# Substitutions in a nanobody against a bacterial peroxiredoxin

A phenylalanine on a loop near the N terminus is the landmark of this site on a bacterial thioredoxin-dependent peroxiredoxin, an enzyme that reduces peroxides. The binder is a nanobody of 124 residues, with loops CDR1, CDR2 and CDR3 on a supporting framework. All structures and binding effects here are computed, not measured, and may be mistaken.

Target sequence: MVWIPGFGRYKAQPGNRVGDHAPDFTLKDDGGHDVTLSHEVGERPVVLVFYPRAGSPICTRQMCSLRDGWGELTARARVFGISYDDVDAIRRFKHDEKLPFVLLSDSDKSVARKYGVHGTFAPARVTFVIDSSGKIESVIEHIKAGDHAAQILASLPRDAGA

Starting nanobody: QVQLVESGGGLVQAGGSLRLSCAASERTSSIAYMGWFRQAPGKEREFVAAIELSRGSTDYADSVKGRFTISRDNNKNTISLQMNSLKPEDTAVYYCAAAEVYEEDGTEKRYLHWGQGTQVTVSS

Predicted starting complex, target first:
């Protein structure tokens, strides 16, 4: 199989499809504290934004889209950005771009592998929307960096307790 | 247009060493990664090793871990592959590759540039 450098793409596998229970994990956040997915599920949808590299121009535009739409996003979801960058790098990225949401460090790439988004150098640019029961509601594969907040909002599940 | 030129291939006895080099014809900020692939006759081209140019992160195929080392040279337009403990199974044409990452209409696009290849032959 020919390797595609630096670029995973969403590869459907058991555990990462719409309707599957999202694979659990624990990663360090931008402050060095543990975040466990199963502990975040329950009250609101959880959005996992895999992105290739903290501080790149494309990732910056994508994350700034989320920052600029944050009022509506935070009202409806918990948002986590995930990359291979270490804690110091994601902390600097969050600070420099004034990102209001949590960033997670998948430096050993294990979570990207569980989610079928592993690339040799970086995870694929893919967003997972996880409902309040811990099931994957949608997978956003074709991300338009400046419109990403709108893409996420369009993909959020209806309130189950309405 | 980025051109990649490999050098350093040749014939070596099993257990020997070779060092491959790849020079890029021009520097462009959109080249994010460089690496090596190989193709033996009748087989698919396979990943060998790669390096991220901005951070220096490396990755290797399982079949070469511990034997091959990828590095960047001082000028950053050149990468090298040190191949130690060579086996007849390492016999292949080795291709340098460079991954360009850019944005078109708000969407990330990727393009992979290939070198012409350099032959490595490991005799038993």
């Amino acid at each position: 199989m020919v390797w595609i450098p630096g670029f995973g793409r969403y590869k459907a596998q058991p555990g990462n499809r719409v309707g599957d229970h999202a694979p659990d994990f624990t990663l360090k956040d931008d402050g060095g504290h543990d975040v466990t997915l199963s502990h975040e599920v329950g009250e609101r949808p959880v959005v996992l934004v895999f992105y290739p590299r903290a501080g790149s121009p494309i990732c910056t535009r994508q994350m700034c889209s989320l920052r600029d739409g944050w009022g509506e996003l935070t009202a409806r979801a918990r948002v986590f950005g995930i990359s291979y960058d270490d804690v110091d790098a994601i902390r600097r990225f969050k600070h420099d771009e004034k990102l209001p949401f949590v960033l997670l460090s998948d430096s050993d790439k294990s979570v990207a592998r569980k989610y079928g988004v592993h690339g040799t150098f970086a995870p694929a640019r893919v967003t997972f929307v996880i409902d309040s029961s811990g099931k994957i509601e949608s997978v956003i594969e074709h991300i338009k960096a400046g419109d990403h907040a709108a893409q996420i909002l369009a993909s959020l599940p209806r309130d189950a307790g309405a | 247009q980025v051109q990649l030129v490999e050098s350093g291939g040749g014939l070596v006895q099993a257990g020997g060493s070779l060092r491959l080099s790849c020079a890029a014809s021009e520097r462009t900020s959109s080249i994010a990664y460089m690496g090596w692939f190989r193709q033996a006759p009748g087989k698919e081209r396979e990943f060998v090793a790669a390096i991220e140019l901005s951070r220096g992160s490396t990755d290797y195929a399982d079949s070469v871990k511990g034997r091959f080392t990828i590095s960047r040279d001082n000028n950053k337009n050149t990468i090298s592959l040190q191949m130690n403990s060579l086996k007849p199974e390492d016999t292949a044409v080795y291709y340098c590759a460079a991954a360009e990452v850019y944005e078109e209409d708000g969407t990330e696009k990727r393009y992979l540039h290939w070198g012409q290849g350099t032959q490595v032959t490991v005799s038993s």

Numbering is sequential along each chain and follows no antibody scheme. In the starting model, CDR1 and CDR3 meet the target's Phe7, CDR2 lies against its Thr120 and Phe121, and CDR3 glutamates pair with its Arg61 and Arg125. Each variant is made from the best design so far and compared with it. All substitutions are in the binder.

## Tyrosine 33 to phenylalanine, glutamate 100 to valine

Computed binding stays about level, and neither substitution is kept. In CDR1, Tyr33 rests against target Phe7 and Phe121. Phenylalanine does the same and also reaches target Ile4 and Pro5, so the hydroxyl appears dispensable. Position 100, in CDR3, makes no lasting contact as either residue.

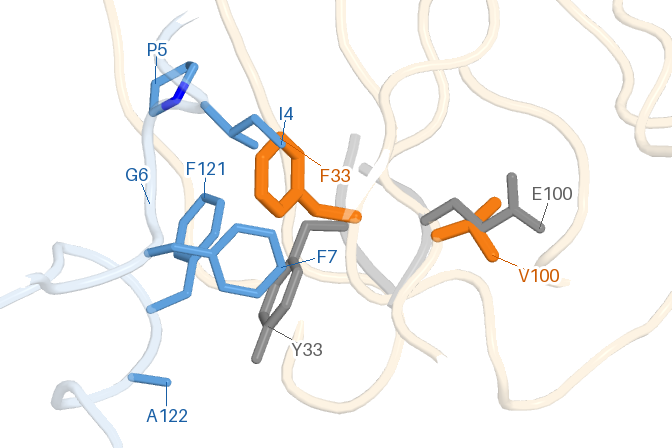
Tyrosine 33 to phenylalanine and glutamate 100 to valine near target Phe7 and Phe121, with old side chains gray, new ones orange and target residues blue. In every panel, a dashed line is a polar contact in that particular model; the description keeps to bonds found in a majority of the models.

## Valine 101 to methionine, glutamate 103 to lysine

This CDR3 pair is predicted to impair binding severely. Val101 touches target Phe7, while Glu103 lies against target Ile58 and forms a salt bridge with Arg61. The variant has no reliable pose. Lysine facing arginine could be repulsive, but the longer methionine may also contribute.

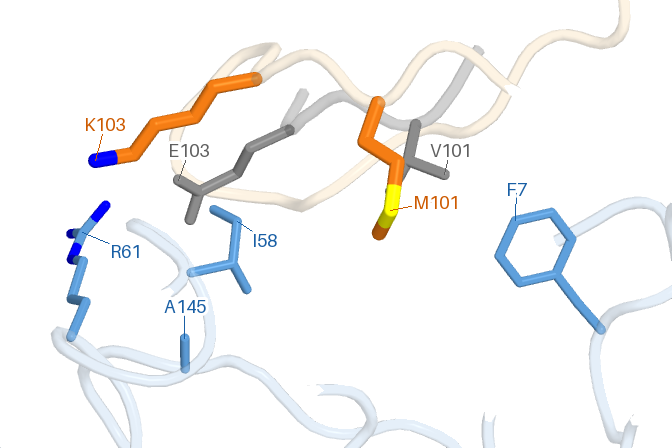
Valine 101 to methionine and glutamate 103 to lysine, with target Phe7, Ile58 and Arg61.

## Alanine 99 to aspartate, arginine 110 to lysine

Computed binding goes up, and both CDR3 substitutions are carried forward. Ala99 touches target Phe7, whereas aspartate forms a salt bridge with target Arg9. Lys110 preserves the arginine's hydrogen bond to the backbone of target Gly8, but trades contact with Phe7 for contact with the like-charged Arg9. Binder Glu108 also shifts from target Ile58 toward Arg125. The new salt bridge is a plausible cause, though neither substitution is tested alone.

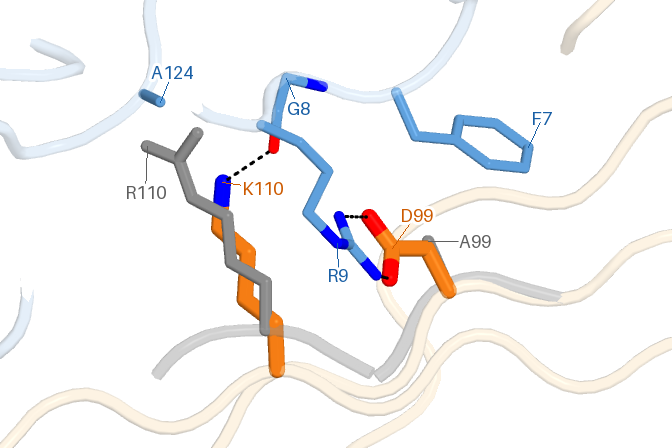
Alanine 99 to aspartate and arginine 110 to lysine near target Phe7, Gly8 and Arg9, with the old binder laid onto the new pose.

## Glycine 35 to proline, threonine 58 to asparagine

The variant scores far below the best design so far, and no convincing complex emerges. Gly35 in CDR1 has no stable target contact, and Thr58 in CDR2 only grazes target Phe121. Contacts therefore explain little, although proline could distort the binder's own backbone.

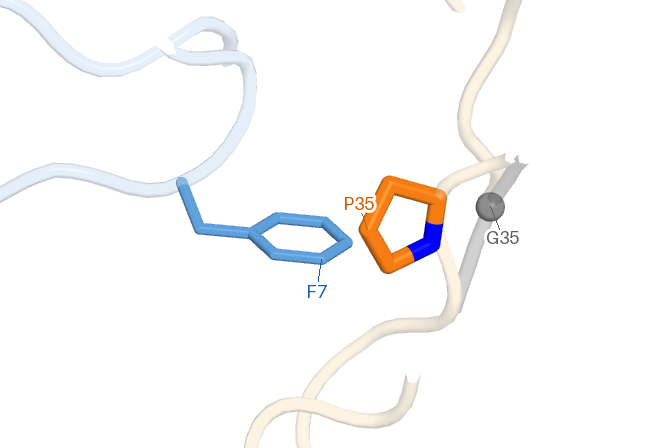
Glycine 35 to proline near target Phe7, with the variant laid onto the earlier pose.

## Glycine 106 to aspartate

This substitution is predicted to improve binding and is kept. Gly106 in CDR3 makes a backbone hydrogen bond with target Ala145. Aspartate retains it, adds a salt bridge with target Arg61, hydrogen-bonds to the backbone of Gly146, and fits against Lys144 and Ala145. Elsewhere, binder Asp105 pairs with target Lys144, and binder Trp114 meets target Ile4. A short acidic side chain seems well suited here, since it can engage both a positive charge and the nearby backbone.

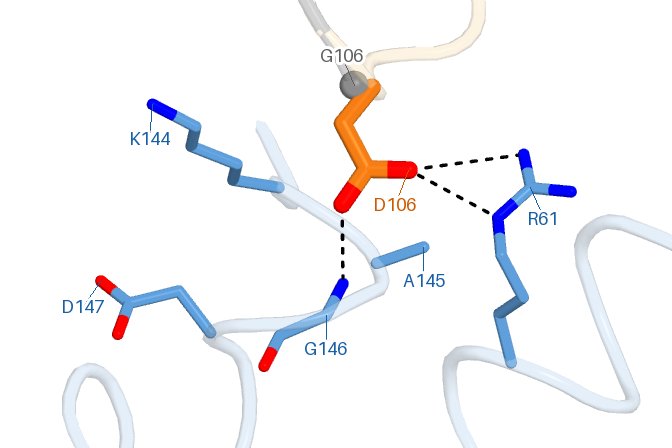
Glycine 106 to aspartate among target Arg61, Lys144, Ala145 and Gly146.

## Methionine 34 to tryptophan, arginine 55 to glutamate

Together these are expected to help, and both join the best design so far. Position 34 in CDR1 only brushes target Phe7, before and after. In CDR2, Arg55 by now sits close to the like-charged target Arg53, which glutamate hardly touches. Relief of repulsion may explain the gain, but the tryptophan's share is unknown. Binder Phe47 also gains contact with target Thr120, and binder Ala50 with target Phe7.

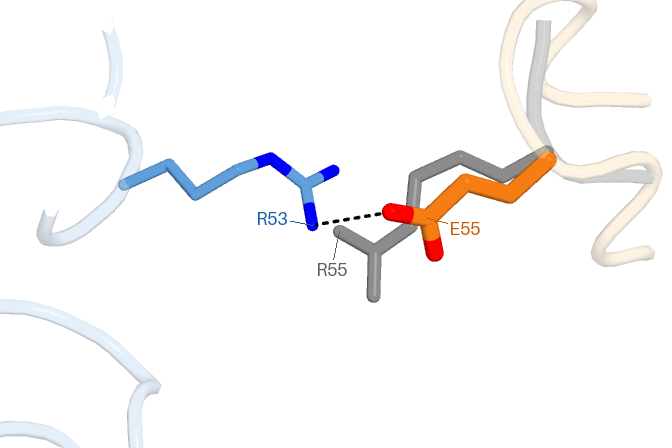
Arginine 55 to glutamate beside target Arg53.

## Leucine 112 to phenylalanine

Computed binding goes down sharply. Leu112 in CDR3 nestles against target Ile4 and Phe7. Phenylalanine leaves both for Pro5, and binder Phe47 loses target Thr120. The rigid ring may be too bulky for the space that leucine fills.

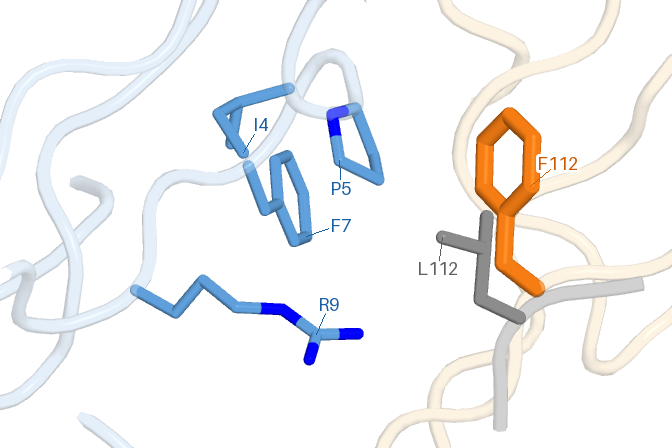
Leucine 112 to phenylalanine, with target Ile4, Pro5 and Phe7.

## Isoleucine 51 to phenylalanine

The variant scores about level with the best design so far, and isoleucine stays. Either side chain at this CDR2 position makes only glancing contact with target Phe121, so the ring adds little to the interface.

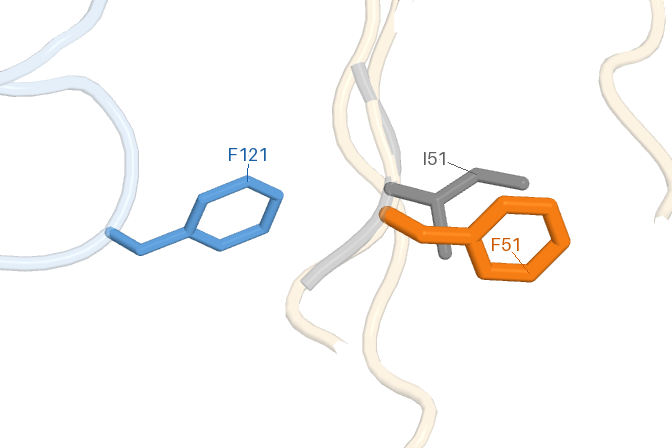
Isoleucine 51 to phenylalanine near target Phe121.

## Glutamate 108 to arginine

Reversing this charge is expected to hurt badly. Glu108 in CDR3 forms a salt bridge with target Arg125, and with arginine in its place the binder finds no dependable pose. The likely reason is that attraction gives way to repulsion.

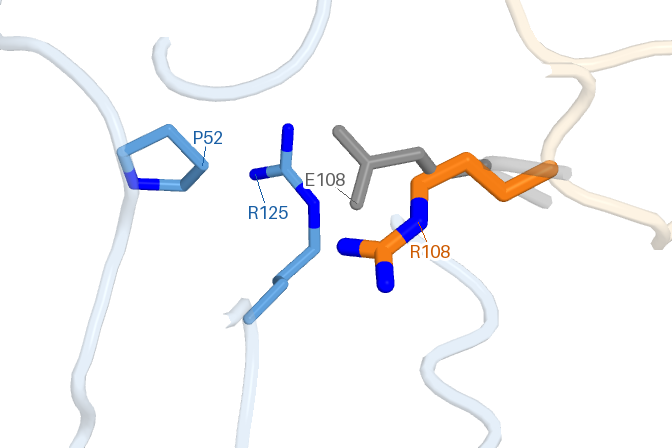
Glutamate 108 to arginine, with target Pro52 and Arg125.

## Threonine 107 to glutamate, glutamate 108 to tyrosine

Computed binding again goes down steeply, and the placement of the binder is uncertain. Thr107 only skims target Ile143 and Lys144, while tyrosine at 108 cannot form the salt bridge with target Arg125. Moving the acid one place along CDR3 apparently does not compensate, though either substitution could do harm.

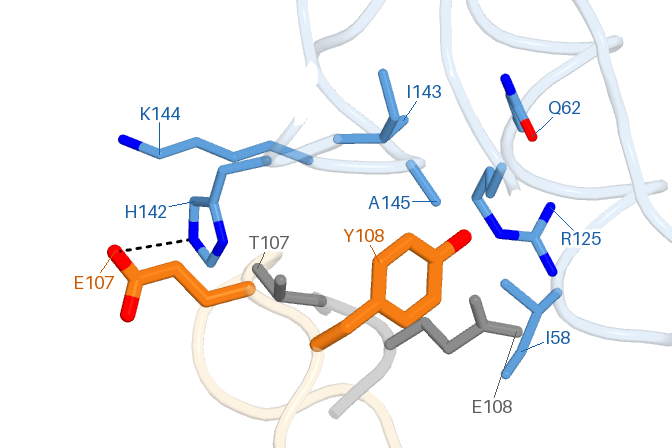
Threonine 107 to glutamate and glutamate 108 to tyrosine near target Arg125, Ile143 and Lys144.

## Aspartate 106 to proline, lysine 110 to tyrosine

A large impairment of binding is predicted, with no trustworthy pose. Proline lacks both the charge that pairs Asp106 with target Arg61 and a backbone NH for hydrogen bonding. Tyrosine replaces the flexible lysine that reaches the backbone of target Gly8. Either could unsettle CDR3.

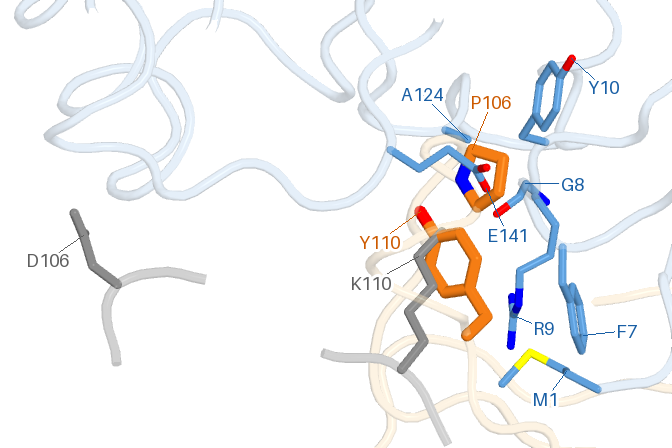
Aspartate 106 to proline and lysine 110 to tyrosine, laid onto the earlier pose with target Phe7, Gly8 and Arg9.

## Alanine 50 to tryptophan

This variant scores far below the best design so far. The methyl group of Ala50 in CDR2 contacts both target Phe7 and Phe121. Tryptophan yields no credible complex, probably because its large ring takes up room those phenylalanines need.

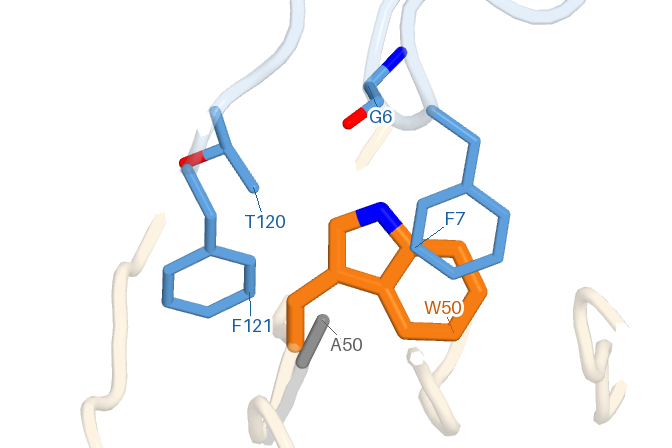
Alanine 50 to tryptophan, laid onto the earlier pose with target Phe7 and Phe121.

## Aspartate 59 to serine

Little change in binding is predicted, so aspartate remains. Both residues at this CDR2 position hydrogen-bond to target Thr120 and touch Phe121, and serine also rests against Thr120. A small polar group seems sufficient, with or without charge.

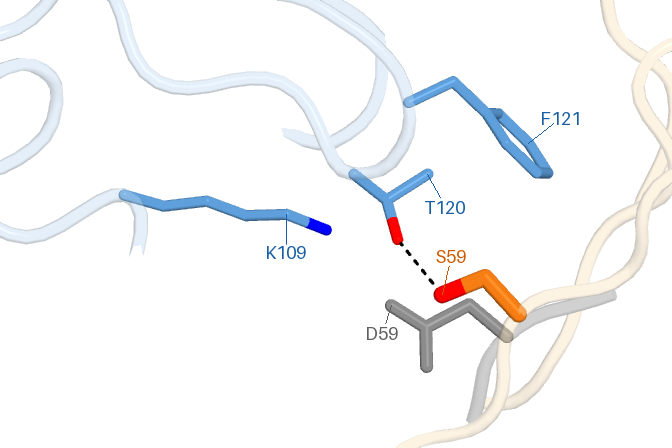
Aspartate 59 to serine beside target Thr120 and Phe121.

## Aspartate 106 to glycine, lysine 110 to arginine

Restoring these starting residues is expected to hurt. Gly106 keeps the backbone bond to target Ala145 but loses the links to Arg61, Lys144 and Gly146. Arg110 makes the same contacts as lysine. New contacts from binder Thr107 to target His142, and from binder Glu108 to target Arg125 and Ile143, do not make up the difference. Since Asp106 was predicted to help on its own, its removal is the likelier cause.

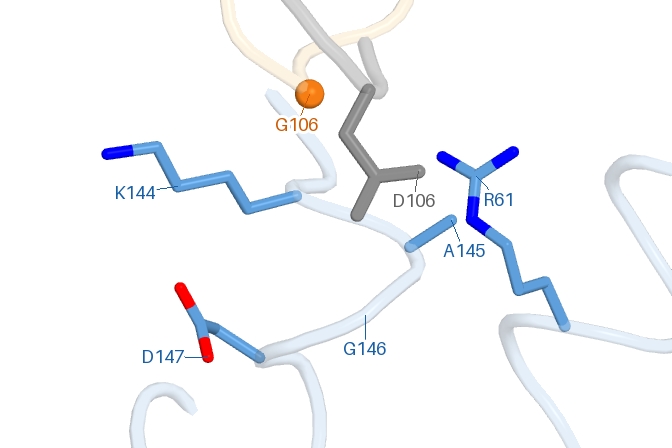
Aspartate 106 to glycine, with target Arg61, Lys144, Ala145 and Gly146.

## Alanine 50 to glycine

Computed binding goes down by a wide margin. Without the methyl group, position 50 loses target Phe7 and scarcely reaches Phe121. In the framework, Phe37 loses target Phe7, and Phe47 loses target Gly6 and Thr120. Binder Ala32, Tyr33 and Glu108 gain contacts, but too little to compensate. Glycine may leave a gap or loosen the backbone, so smallness alone is not enough here.

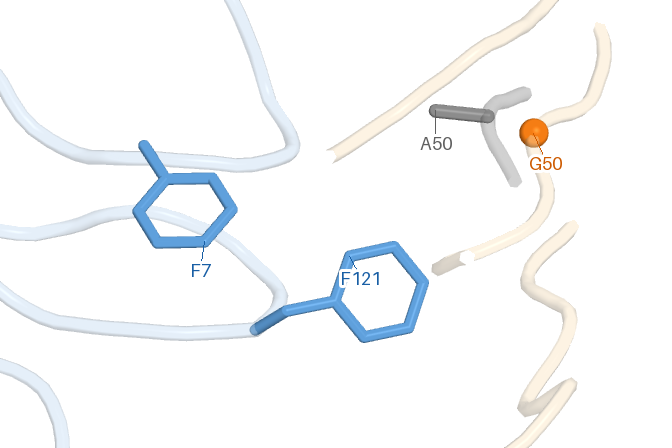
Alanine 50 to glycine beside target Phe7 and Phe121.

## Leucine 112 to valine

The substitution is expected to make little difference and is not kept. Valine preserves contact with target Ile4 and Phe7, while binder Ala97 gains Phe7 and binder Ala50 loses it. The position appears to accept a smaller aliphatic side chain more readily than an aromatic one.

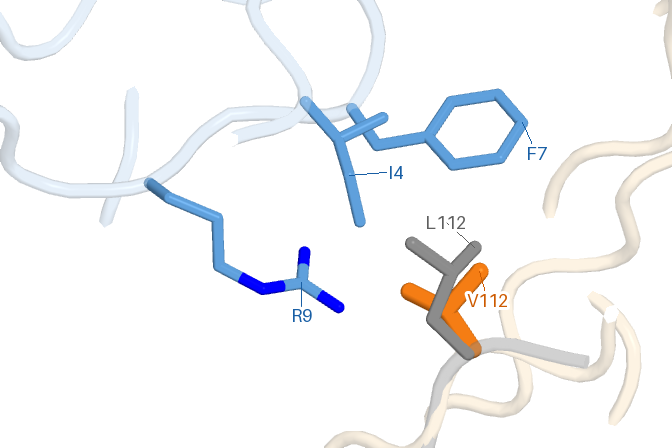
Leucine 112 to valine, with target Ile4 and Phe7.

## Tyrosine 33 to aspartate, alanine 50 to phenylalanine

These substitutions are predicted to impair binding greatly, leaving the pose unresolved. Both original residues touch target Phe7 and Phe121. Aspartate would put a charge against these nonpolar rings, and phenylalanine may crowd them, as tryptophan seems to. The effects cannot be separated.

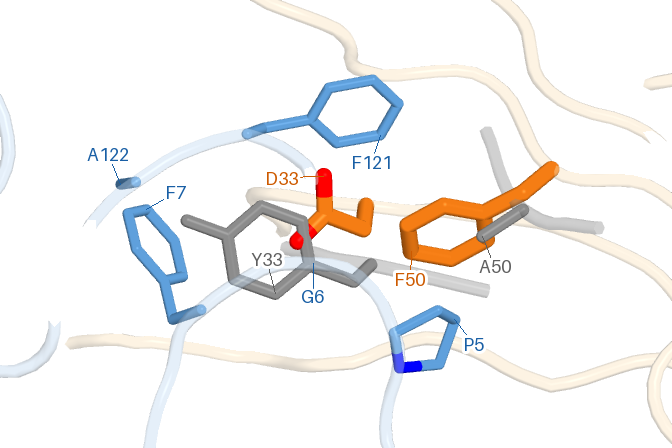
Tyrosine 33 to aspartate and alanine 50 to phenylalanine near target Phe7 and Phe121.

## Alanine 50 to proline, serine 57 to asparagine

The pair scores far below the best design so far. Both CDR2 positions still touch target Phe121, but Pro50 loses Phe7. Binder Phe47 loses target Gly6 and Thr120, and the hydrogen bond from binder Asp59 to Thr120 disappears, although binder Glu108 gains packing against target Arg125. Proline may distort this surface, but asparagine could share the blame.

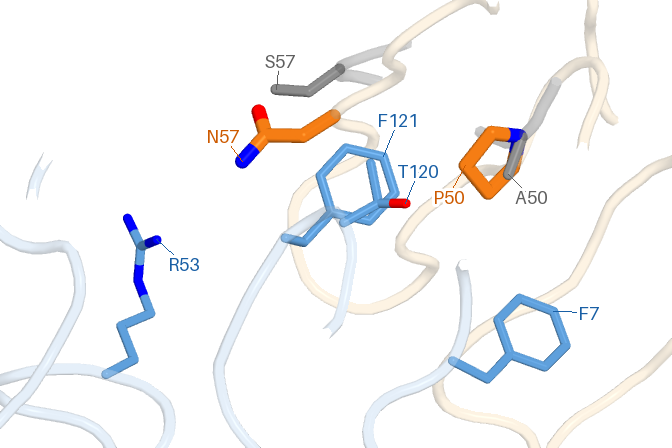
Alanine 50 to proline and serine 57 to asparagine, with target Phe7, Thr120 and Phe121.

## The resulting design and what the target favors

The best design overall carries methionine 34 to tryptophan, arginine 55 to glutamate, alanine 99 to aspartate, glycine 106 to aspartate and arginine 110 to lysine. Its computed binding is far above that of the starting nanobody, and its interface is modelled with moderate confidence.

Final nanobody: QVQLVESGGGLVQAGGSLRLSCAASERTSSIAYWGWFRQAPGKEREFVAAIELSEGSTDYADSVKGRFTISRDNNKNTISLQMNSLKPEDTAVYYCAADEVYEEDDTEKKYLHWGQGTQVTVSS

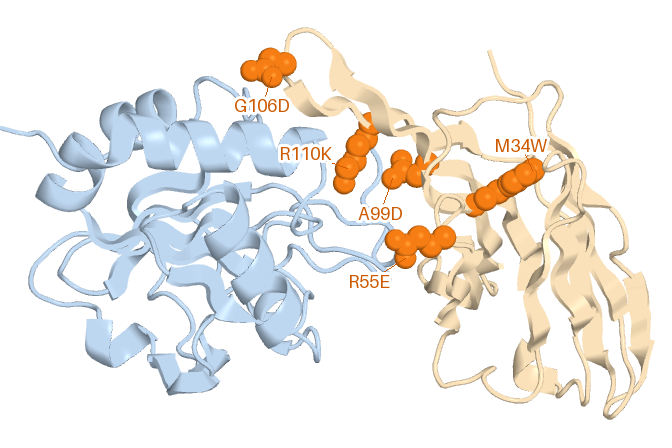
The final complex, with the target pale blue, the binder pale orange and the side chains that differ from the start as orange spheres.

The predictions favor a close nonpolar fit around the target's Ile4, Phe7 and Phe121. On the binder, that means an aromatic ring at 33, alanine at 50, and leucine or valine at 112, supported by framework Phe37, Phe47 and Trp114. A small polar residue at 59 serves target Thr120.

Around this patch, they favor acidic side chains facing the target's positive charges. Binder Asp106 with target Arg61 and binder Glu108 with target Arg125 have the most direct support. In the final model, binder Asp99, Asp105 and Glu52 also pair with target Arg9, Lys144 and Arg53, respectively. Either lysine or arginine at binder position 110 can reach the backbone of target Gly8.

The predictions argue against enlarging or removing the side chain at 50, placing phenylalanine at 112, and giving up the acids at 106 and 108. On the weaker evidence of paired substitutions, they also discourage prolines at 35, 50 and 106, and positive charges at 55 and 103, where the binder faces target arginines.